# Reading an antibody interface through its substitutions

The starting design is an antibody Fv, with a heavy chain (HC) and a light chain (LC), set against a largely helical face of a Streptomyces protein, the REase associating with pPIWI RE domain-containing protein. Every structure here is predicted, and every verdict on binding comes from scoring those models, not from measurement.

Target sequence: MAVRRQLDLHITKNGTTWRVDVKTWADPQGIAEQMRADPEGCSGLTVVIPEHLRGYTAVLNRVLGPFGARVITDLDLIAEVRAA

Starting design: VH: DVQLQESGPSLVKPSQTLSLTCSVTGDSVSRNFWSWIRKFPGNRLEYMGYVKHDGSADYNPSLKSRISITRDTSKNQYYLDLNSVTTEDTATYYCANINLAYWGQGTLVTVSA VL: DIVLTQSPATLSVTPGNSVSLSCRASQSLFSFLHWYQQKSHESPRLLIKYASKSVSGIPSRFSGSGSGTDFTLSINSVETEDFGMYFCQQDLDKPYTFGGGTKLEIK

Folding the sequences together gives this model.
């Protein structure tokens, strides 16, 4: 269903804004297929996966980087927000 | 119901620029990423590059000094320019979306003196 | 560049028989491998995406399997309309690349 983009989270701190799409499962091809169906919606998006799935961040970043998205874990996001 | 159609010359002389147009219907050129692919004699396919929704492009390194992919959102078209062609650039050229799920019909371009 | 090696280069088959086409990658693709068919005078047609996922409008006799470096396209009970070229394609890393193709021809 194409309604996922309207559910993006926005986090703002000290002039920094994160546009976040949280995933609760690791399905690299499913995530890639979803993102490639809407490249404009992916530009500037931070995809967040659970920390225990950190092993997928490398492959997801290789695939989604061309679309302007990046992939981090929930713990990485927390660290970025704290540092802002 | 996305449709793509290539247009341009079928014969180009060596050292000239090969210029092709892809006309897109059923989707907006400004919303998506759009590719050029070519097929050489002997059935070898080469992914040439793509233009992004924001107008920037990404190119196969083998072509980087000679290739330009651009777009015109008002005409809903995107373009291939390949400079300094040789007979080795003779191929059928295809436009396609980034997923390579929708392809144009292909246009044969022959580079010959 | 990720190299995709397809085998065999040519496969001769009697209609009604089943065949398997191989694509081997020079490095792990995970499942970022797609299969295309190209008949004479036509554009490539996507058959299988992400190694094994079906594509709307493609006959169920086409199926894909594999992950990592070894991938297979299977055609159960080949029909006369299936003859032509078959290509694998990877989109894990740029530049995106295609295999050299397998020609499926009537025996």
């Amino acid at each position: 269903m194409a309604v996922r983009r309207q559910l993006d989270l926005h986090i703002t701190k000290n002039g920094t804004t994160w546009r976040v799409d949280v995933k609760t499962w690791a399905d690299p091809q499913g995530i890639a297929e979803q993102m490639r169906a809407d490249p404009e919606g992916c530009s500037g998006l931070t995809v967040v996966i659970p920390e225990h799935l950190r092993g997928y961040t490398a492959v997801l970043n290789r695939v989604l980087g061309p679309f302007g998205a990046r992939v981090i874990t929930d713990l990485d996001l927390i660290a970025e927000v704290r540092a802002a | 119901d996305v449709q793509l159609q290539e247009s341009g010359p079928s014969l180009v002389k060596p050292s000239q620029t090969l210029s092709l147009t892809c006309s897109v219907t059923g989707d907006s050129v400004s919303r998506n990423f759009w590719s050029w692919i070519r097929k050489f004699p002997g059935n070898r396919l080469e992914y040439m590059g793509y233009v992004k929704h924001d107008g920037s492009a990404d190119y196969n390194p083998s072509l980087k000094s000679r290739i330009s992919i651009t777009r015109d959102t008002s005409k809903n078209q995107y373009y291939l320019d390949l400079n300094s062609v040789t007979t080795e650039d003779t191929a059928t050229y295809y436009c396609a979306n980034i997923n390579l799920a929708y392809w144009g019909q292909g246009t044969l371009v022959t580079v010959s003196a | 560049d990720i190299v995709l090696t397809q085998s065999p280069a040519t496969l001769s088959v009697t209609p009604g028989n089943s065949v398997s086409l191989s694509c081997r990658a020079s490095q792990s693709l995970f499942s970022f491998l797609h299969w295309y068919q190209q008949k004479s005078h036509e554009s490539p047609r996507l058959l299988i995406k992400y190694a094994s996922k079906s594509v709307s409008g493609i006959p169920s006799r086409f199926s894909g399997s594999g992950s990592g470096t070894d991938f297979t396209l299977s055609i159960n009970s080949v029909e006369t309309e299936d003859f032509g070229m078959y290509f694998c394609q990877q989109d894990l890393d740029k530049p995106y690349t295609f295999g050299g193709g397998t020609k499926l021809e009537i025996k």

Numbering runs sequentially along each chain, and residues without an HC or LC label belong to the target. The HC loops lie over P39, E40 and F67. The LC rests against P28, A32, V59 and V63 and forms salt bridges with E33, R36 and R62. Each candidate is made from the best design so far, called the reference, and compared with it.

## 1. HC H53M and LC F30Y

Problem: HC H53 rests against E40, and LC F30 against V59. What do methionine and tyrosine do in their places?

Solution: The candidate comes out ahead in the prediction and becomes the reference. HC M53 reaches S43 as well as E40, and LC Y30 stays on V59. HC Y50 gains a hydrogen bond to the P66 backbone, while LC K49 loses its salt bridge to E33. Flexible methionine may fit this edge better, though either substitution could be responsible.

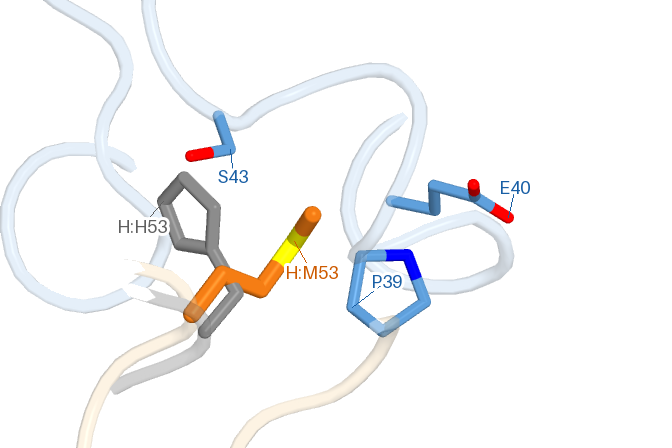
HC H53M near P39, E40 and S43, with the old binder overlaid on the new pose; in the close-ups, old side chains are gray, new ones orange and target residues blue. Dashes in these pictures mark polar contacts in a single prediction; only those that persist from model to model count as bonds in the text.

## 2. HC I98V and LC Y50L

Problem: HC I98 contacts F67, while LC Y50 lies against E33 and hydrogen-bonds to R36. Can smaller aliphatic residues stand in?

Solution: The prediction is about level, so the reference stays. HC V98 still meets F67, and LC L50 touches G30 and E33 without bonding to R36. Nonpolar packing may be enough at both positions.

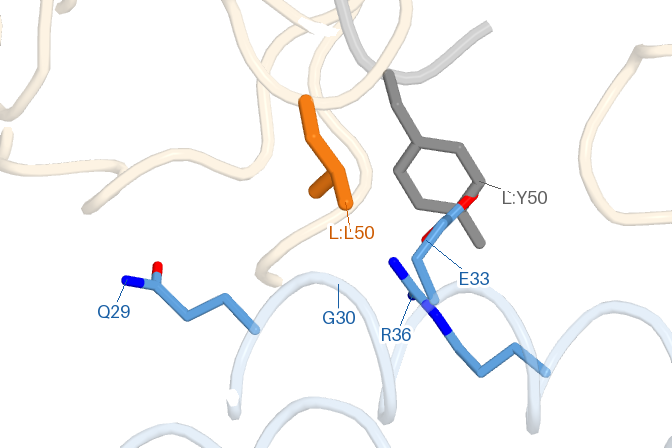
LC Y50L beside Q29, G30, E33 and R36.

## 3. LC D91E and LC D93E

Problem: LC D91 and LC D93 form salt bridges with R36 and R62, respectively. What happens when each acid grows by one carbon?

Solution: The pair is computed to be unfavorable. Both bridges survive, but HC Y50 leaves P66 and HC F33 leaves S43. The longer acids may nudge the Fv, although the same losses accompany candidate 2's level result and are not a full explanation.

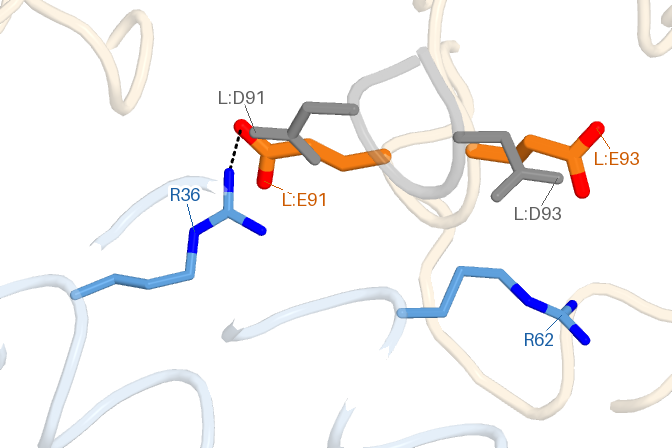
LC D91E and LC D93E with R36 and R62.

## 4. HC I98T and LC Y50N

Problem: HC I98 sits on F67, and LC Y50 engages E33 and R36. How do small polar residues fare here?

Solution: They are predicted to weaken binding greatly. HC T98 still touches F67, while LC N50 meets Q29 and hydrogen-bonds to E33. Similarly sized valine and leucine are tolerated in candidate 2, so polarity at one or both sites is the likely cost.

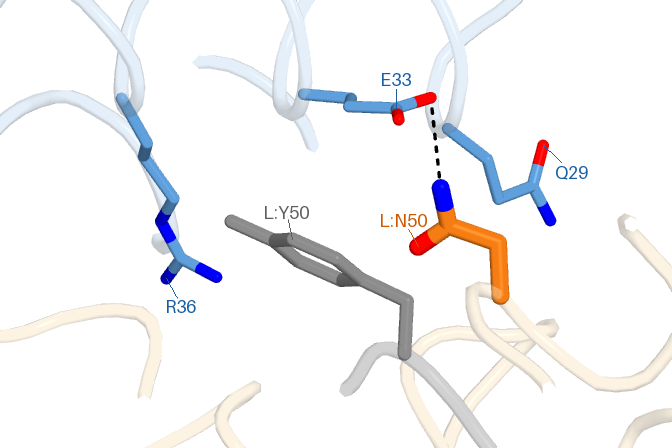
LC Y50N with Q29, E33 and R36.

## 5. HC R31S and LC Y30S

Problem: HC R31 lies against E40, and LC Y30 against V59. What follows if both become serine?

Solution: The candidate falls far behind in the prediction, and the model cannot place it reliably. Serine is probably too short to replace these contacts, and it removes a positive charge beside the acidic E40.

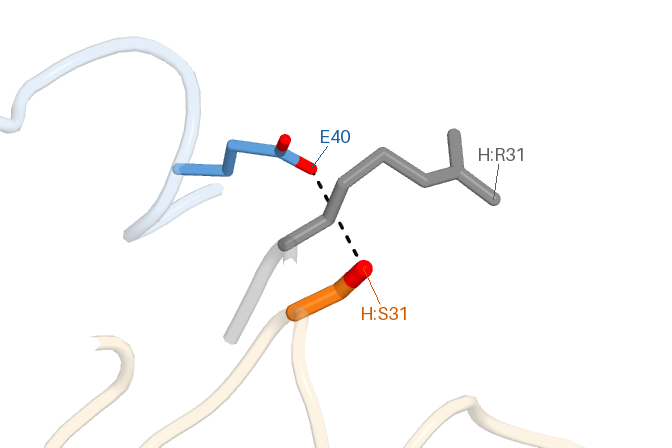
HC R31S near E40.

## 6. HC R31K and LC L92Y

Problem: HC R31 touches E40, and LC L92 touches R62. How do a different base and an aromatic ring compare?

Solution: This candidate is superior by the score, and both substitutions carry forward. HC K31 keeps the charge and the E40 contact, while LC Y92 covers V63 as well as R62. The ring's broader packing is a plausible cause, though lysine may contribute.

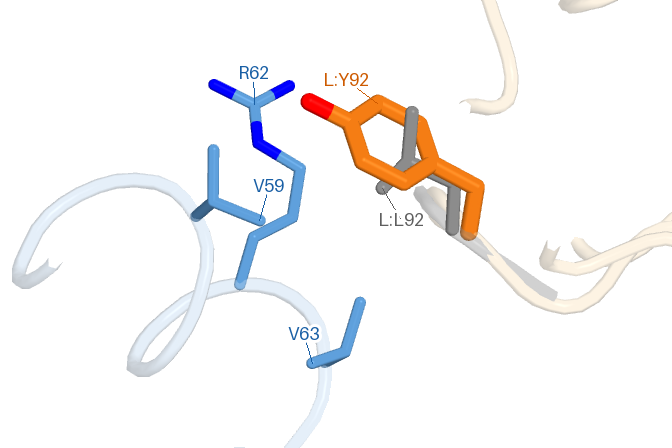
LC L92Y with V59, R62 and V63.

## 7. LC Y50F and LC Y96D

Problem: LC Y50 contacts E33 and bonds to R36, whereas LC Y96 only grazes P66. What comes of removing the first one's hydroxyl and making the second an acid?

Solution: The result is computed to be strongly unfavorable. LC F50 touches Q29 and E33, and LC D96 has no stable target contact. Candidate 2 tolerates losing the R36 bond, so suspicion falls on LC D96, which may put a charge where the two antibody chains pack together.

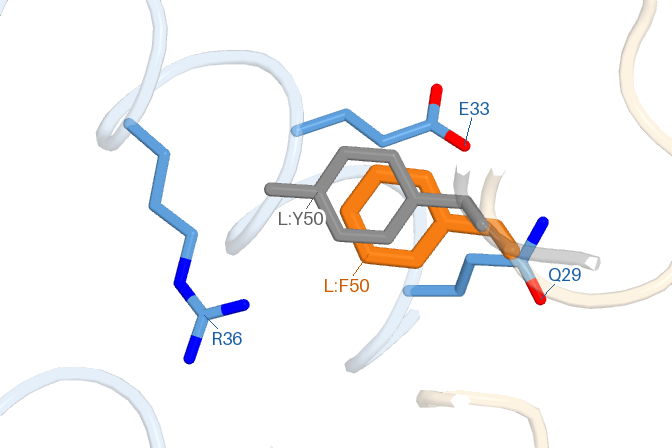
LC Y50F beside Q29, E33 and R36.

## 8. HC M53H and HC I98L

Problem: HC M53 spans E40 and S43, and HC I98 meets F67. What is the effect of restoring histidine and swapping isoleucine for leucine?

Solution: The candidate is inferior by the score. HC H53 touches P39 and E40 but not S43, HC L98 stays on F67, and HC K31 loses E40. This fits a preference for methionine at HC 53, though leucine's different branching could also matter.

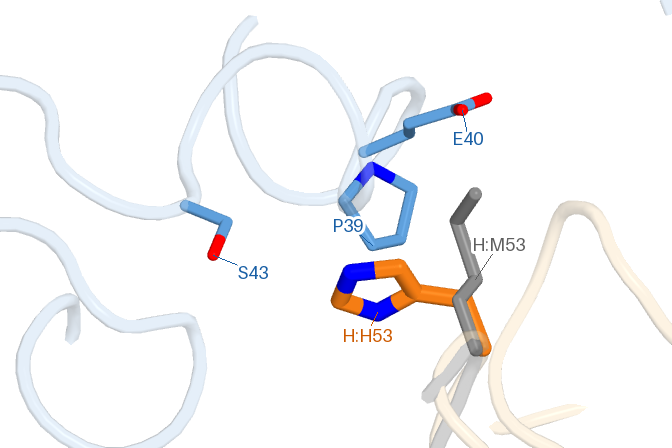
HC M53H near P39, E40 and S43, with the old binder overlaid on the new pose.

## 9. HC Y50R and LC D93P

Problem: HC Y50 rests on P66 and bonds to its backbone, while LC D93 pairs with R62. What do arginine and proline bring?

Solution: Predicted binding weakens sharply, and no dependable pose emerges. Proline cannot form the salt bridge and may distort the loop, while arginine may be hard to accommodate near P66.

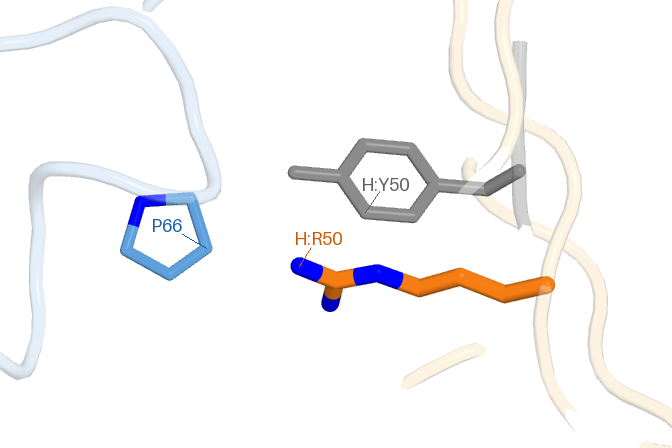
HC Y50R near P66.

## 10. LC K53P and LC Y92D

Problem: LC K53 contacts E33, and LC Y92 covers R62 and V63. How does the Fv respond to proline and aspartate?

Solution: It comes out far behind in the prediction, and its pose shifts. LC P53 makes no lasting contact, while LC D92 forms a salt bridge with R82 rather than R62. Losing the ring's packing, or constraining the loop with proline, may unseat the Fv.

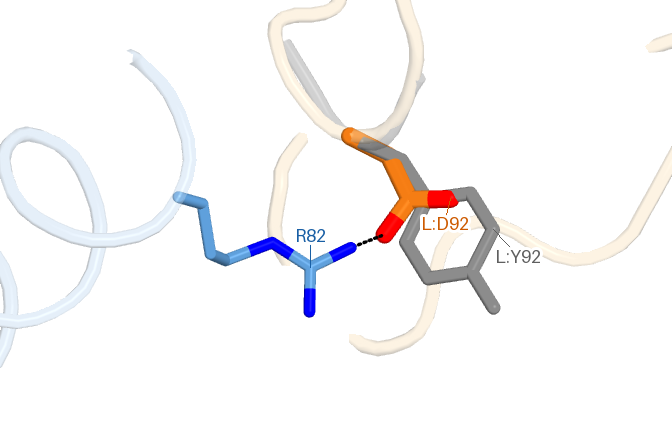
LC Y92D and R82, with the old binder overlaid on the new pose.

## 11. HC Y50L and LC S31T

Problem: HC Y50 packs and hydrogen-bonds at P66, and LC S31 brushes Q29. What changes with leucine and threonine?

Solution: The score is essentially unchanged, and the reference stands. HC L50 has no consistent target contact, LC T31 skims Q29 and E33, and HC I98 picks up P39. The bond to P66 appears dispensable, at least in this combination.

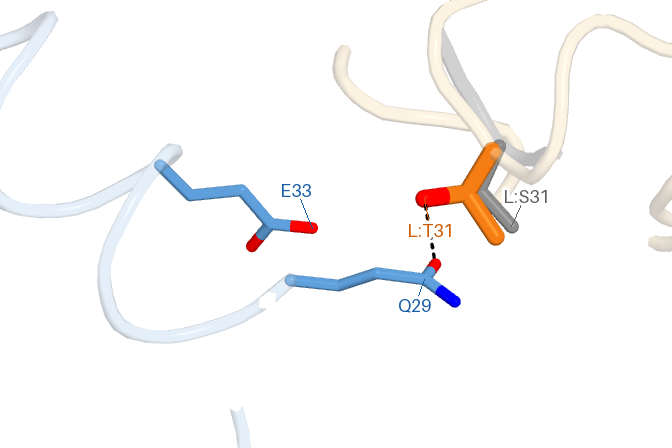
LC S31T beside Q29 and E33.

## 12. LC Y50W and LC D93W

Problem: LC Y50 engages E33 and R36, and LC D93 bridges to R62. How does tryptophan do at both sites?

Solution: The pair is far inferior by the score. LC W50 spreads over Q29, A32, E33 and R36 and bonds to E33, but LC W93 only leans on R62. The lost salt bridge or the added bulk probably outweighs the wider contact.

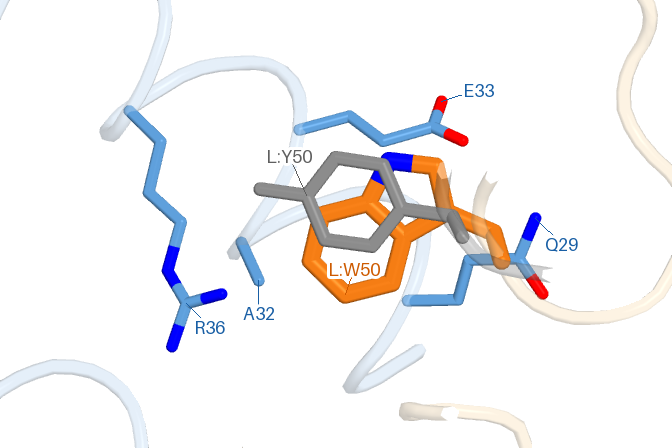
LC Y50W with Q29, A32, E33 and R36.

## 13. LC S31P and LC F32Q

Problem: LC S31 lightly touches Q29, while LC F32 sits against A32, R36 and V63. What do proline and glutamine make of this loop?

Solution: They are computed to be highly unfavorable. The Fv adopts another pose, with LC Q32 on R82 and LC P31 making no steady contact. A polar amide likely suits the A32 and V63 patch poorly, and proline may reshape the loop.

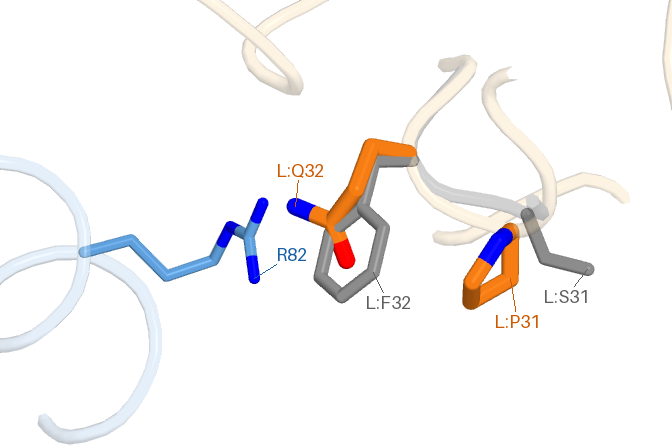
LC F32Q and LC S31P with R82, the old binder overlaid on the new pose.

## 14. HC Y50N and LC Y92W

Problem: HC Y50 contacts P66, and LC Y92 lies over R62 and V63. What if the first shrinks and the second grows?

Solution: The prediction puts this candidate far behind, with no trustworthy pose. Tryptophan may be too bulky, or asparagine may support the HC loop poorly; there are no contacts to decide between these ideas.

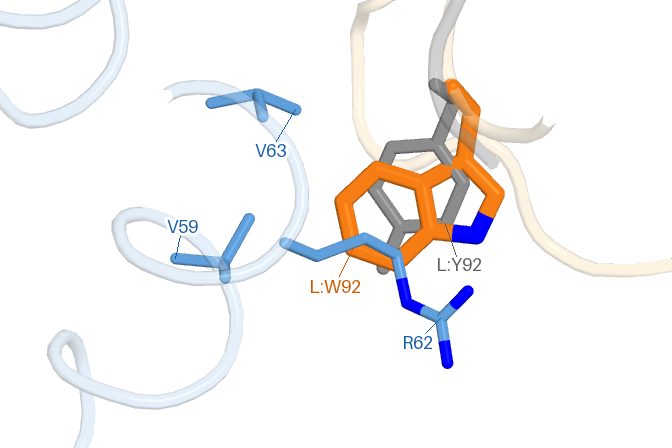
LC Y92W near V59, R62 and V63.

## 15. HC Y50F and LC S31R

Problem: HC Y50 bonds to the P66 backbone, and LC S31 sits at the edge of Q29. How do phenylalanine and arginine fare?

Solution: Binding is predicted to weaken greatly. In a different pose, HC F50 meets A83 and LC R31 finds no stable partner. Since candidate 11 manages without the P66 bond, arginine's size or charge is the likelier cause.

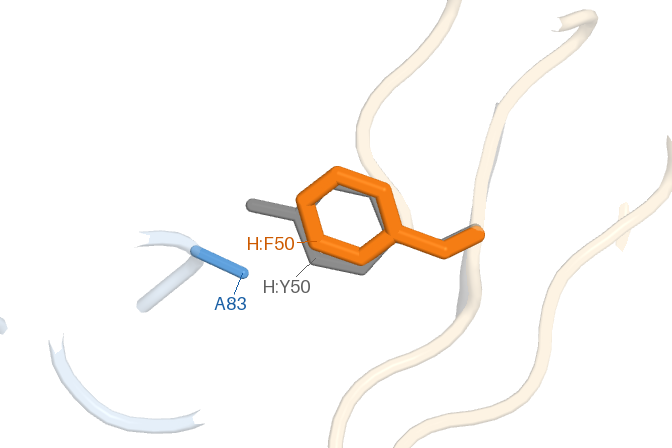
HC Y50F and A83, with the old binder overlaid on the new pose.

## 16. HC F33M and LC F32I

Problem: HC F33 touches P39, S43 and F67, and LC F32 touches A32, R36 and V63. What happens when both rings give way to nonaromatic hydrophobes?

Solution: The pair is predicted to strengthen binding and becomes the reference. HC M33 keeps only F67, and LC I32 meets Q29 and V63. LC Y30 gains P28, LC Y50 gains A32 but loses its R36 bond, and LC D91 adds a backbone hydrogen bond with R36. Slimmer side chains may let their neighbors settle closer.

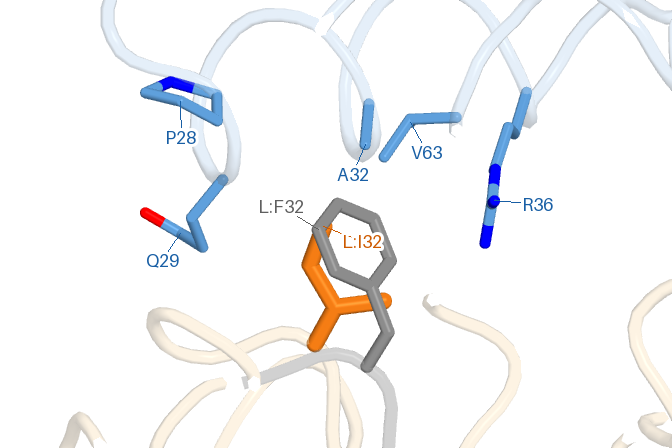
LC F32I among P28, Q29, A32, R36 and V63.

## 17. HC K31A and LC Y92D

Problem: HC K31 contacts E40, and LC Y92 now covers V59, R62 and V63 and hydrogen-bonds to R62. What do alanine and aspartate offer?

Solution: The candidate is much inferior by the score and cannot be placed with confidence. The substitutions echo candidates 5 and 10, suggesting that the long base, the ring or both help seat the Fv.

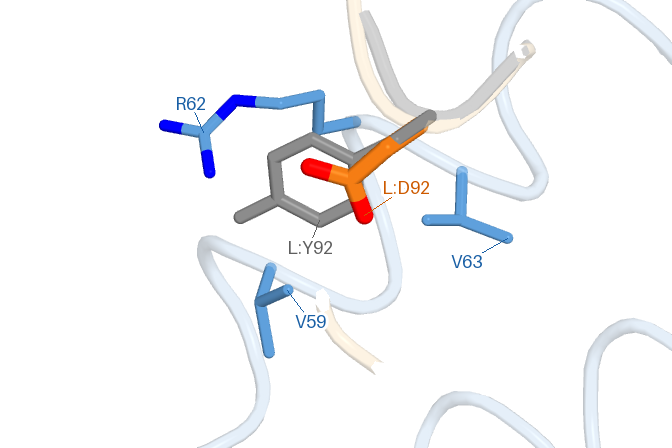
LC Y92D near V59, R62 and V63, with the candidate overlaid on the reference pose.

## 18. LC Y50D and LC D91H

Problem: LC Y50 lies on A32 and E33 and bonds to the A32 backbone, while LC D91 pairs with R36. What results from aspartate and histidine here?

Solution: The combination is computed to be very unfavorable, and its pose is uncertain. LC D50 would face the like-charged E33, and LC H91 would forfeit the salt bridge with R36.

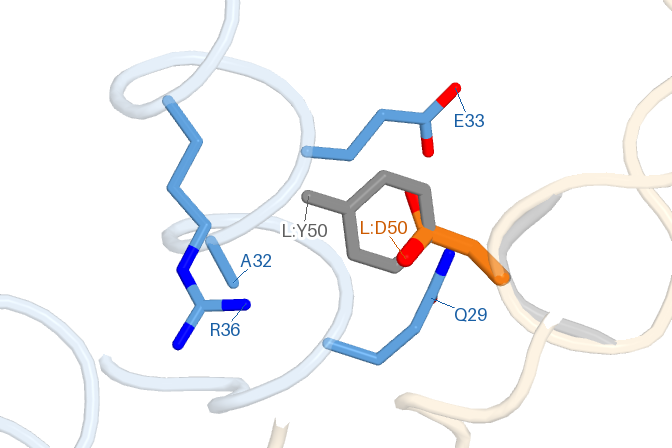
LC Y50D near Q29, A32, E33 and R36, with the candidate overlaid on the reference pose.

## The resulting design

Candidate 16 is the best overall, far ahead of the start in the prediction and with a confidently modelled interface. It carries HC R31K, F33M and H53M, and LC F30Y, F32I and L92Y.

Final design: VH: DVQLQESGPSLVKPSQTLSLTCSVTGDSVSKNMWSWIRKFPGNRLEYMGYVKMDGSADYNPSLKSRISITRDTSKNQYYLDLNSVTTEDTATYYCANINLAYWGQGTLVTVSA VL: DIVLTQSPATLSVTPGNSVSLSCRASQSLYSILHWYQQKSHESPRLLIKYASKSVSGIPSRFSGSGSGTDFTLSINSVETEDFGMYFCQQDYDKPYTFGGGTKLEIK

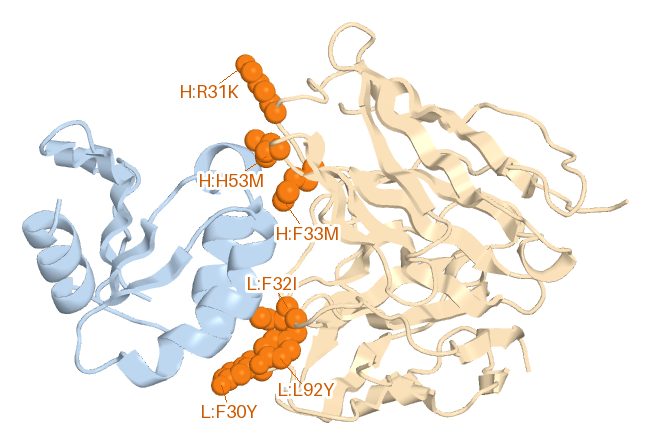
The final complex, with the target pale blue, the binder pale orange and side chains that differ from the start as orange spheres.

## What this target wants

Substitutions always come in pairs here, so preferences at single positions remain inferences.

The predictions favor short acids at LC 91 and LC 93, facing R36 and R62, and a long base at HC 31 beside E40. Over the patch formed by V59 and V63, they favor tyrosine at LC 30 and LC 92 and isoleucine at LC 32. On the other side, they favor methionine at HC 33 and isoleucine or valine at HC 98 against F67, with methionine at HC 53 reaching P39, E40 and S43. Tyrosine or leucine serves at position 50 of either chain, and serine or threonine at LC 31.

The predictions disfavor candidates that put small polar residues on the nonpolar contacts, place an acid beside E33, remove or lengthen the arginine-pairing aspartates, or bring proline or tryptophan into these LC loops. They favor close nonpolar fit with matched charges over simply touching more of the target.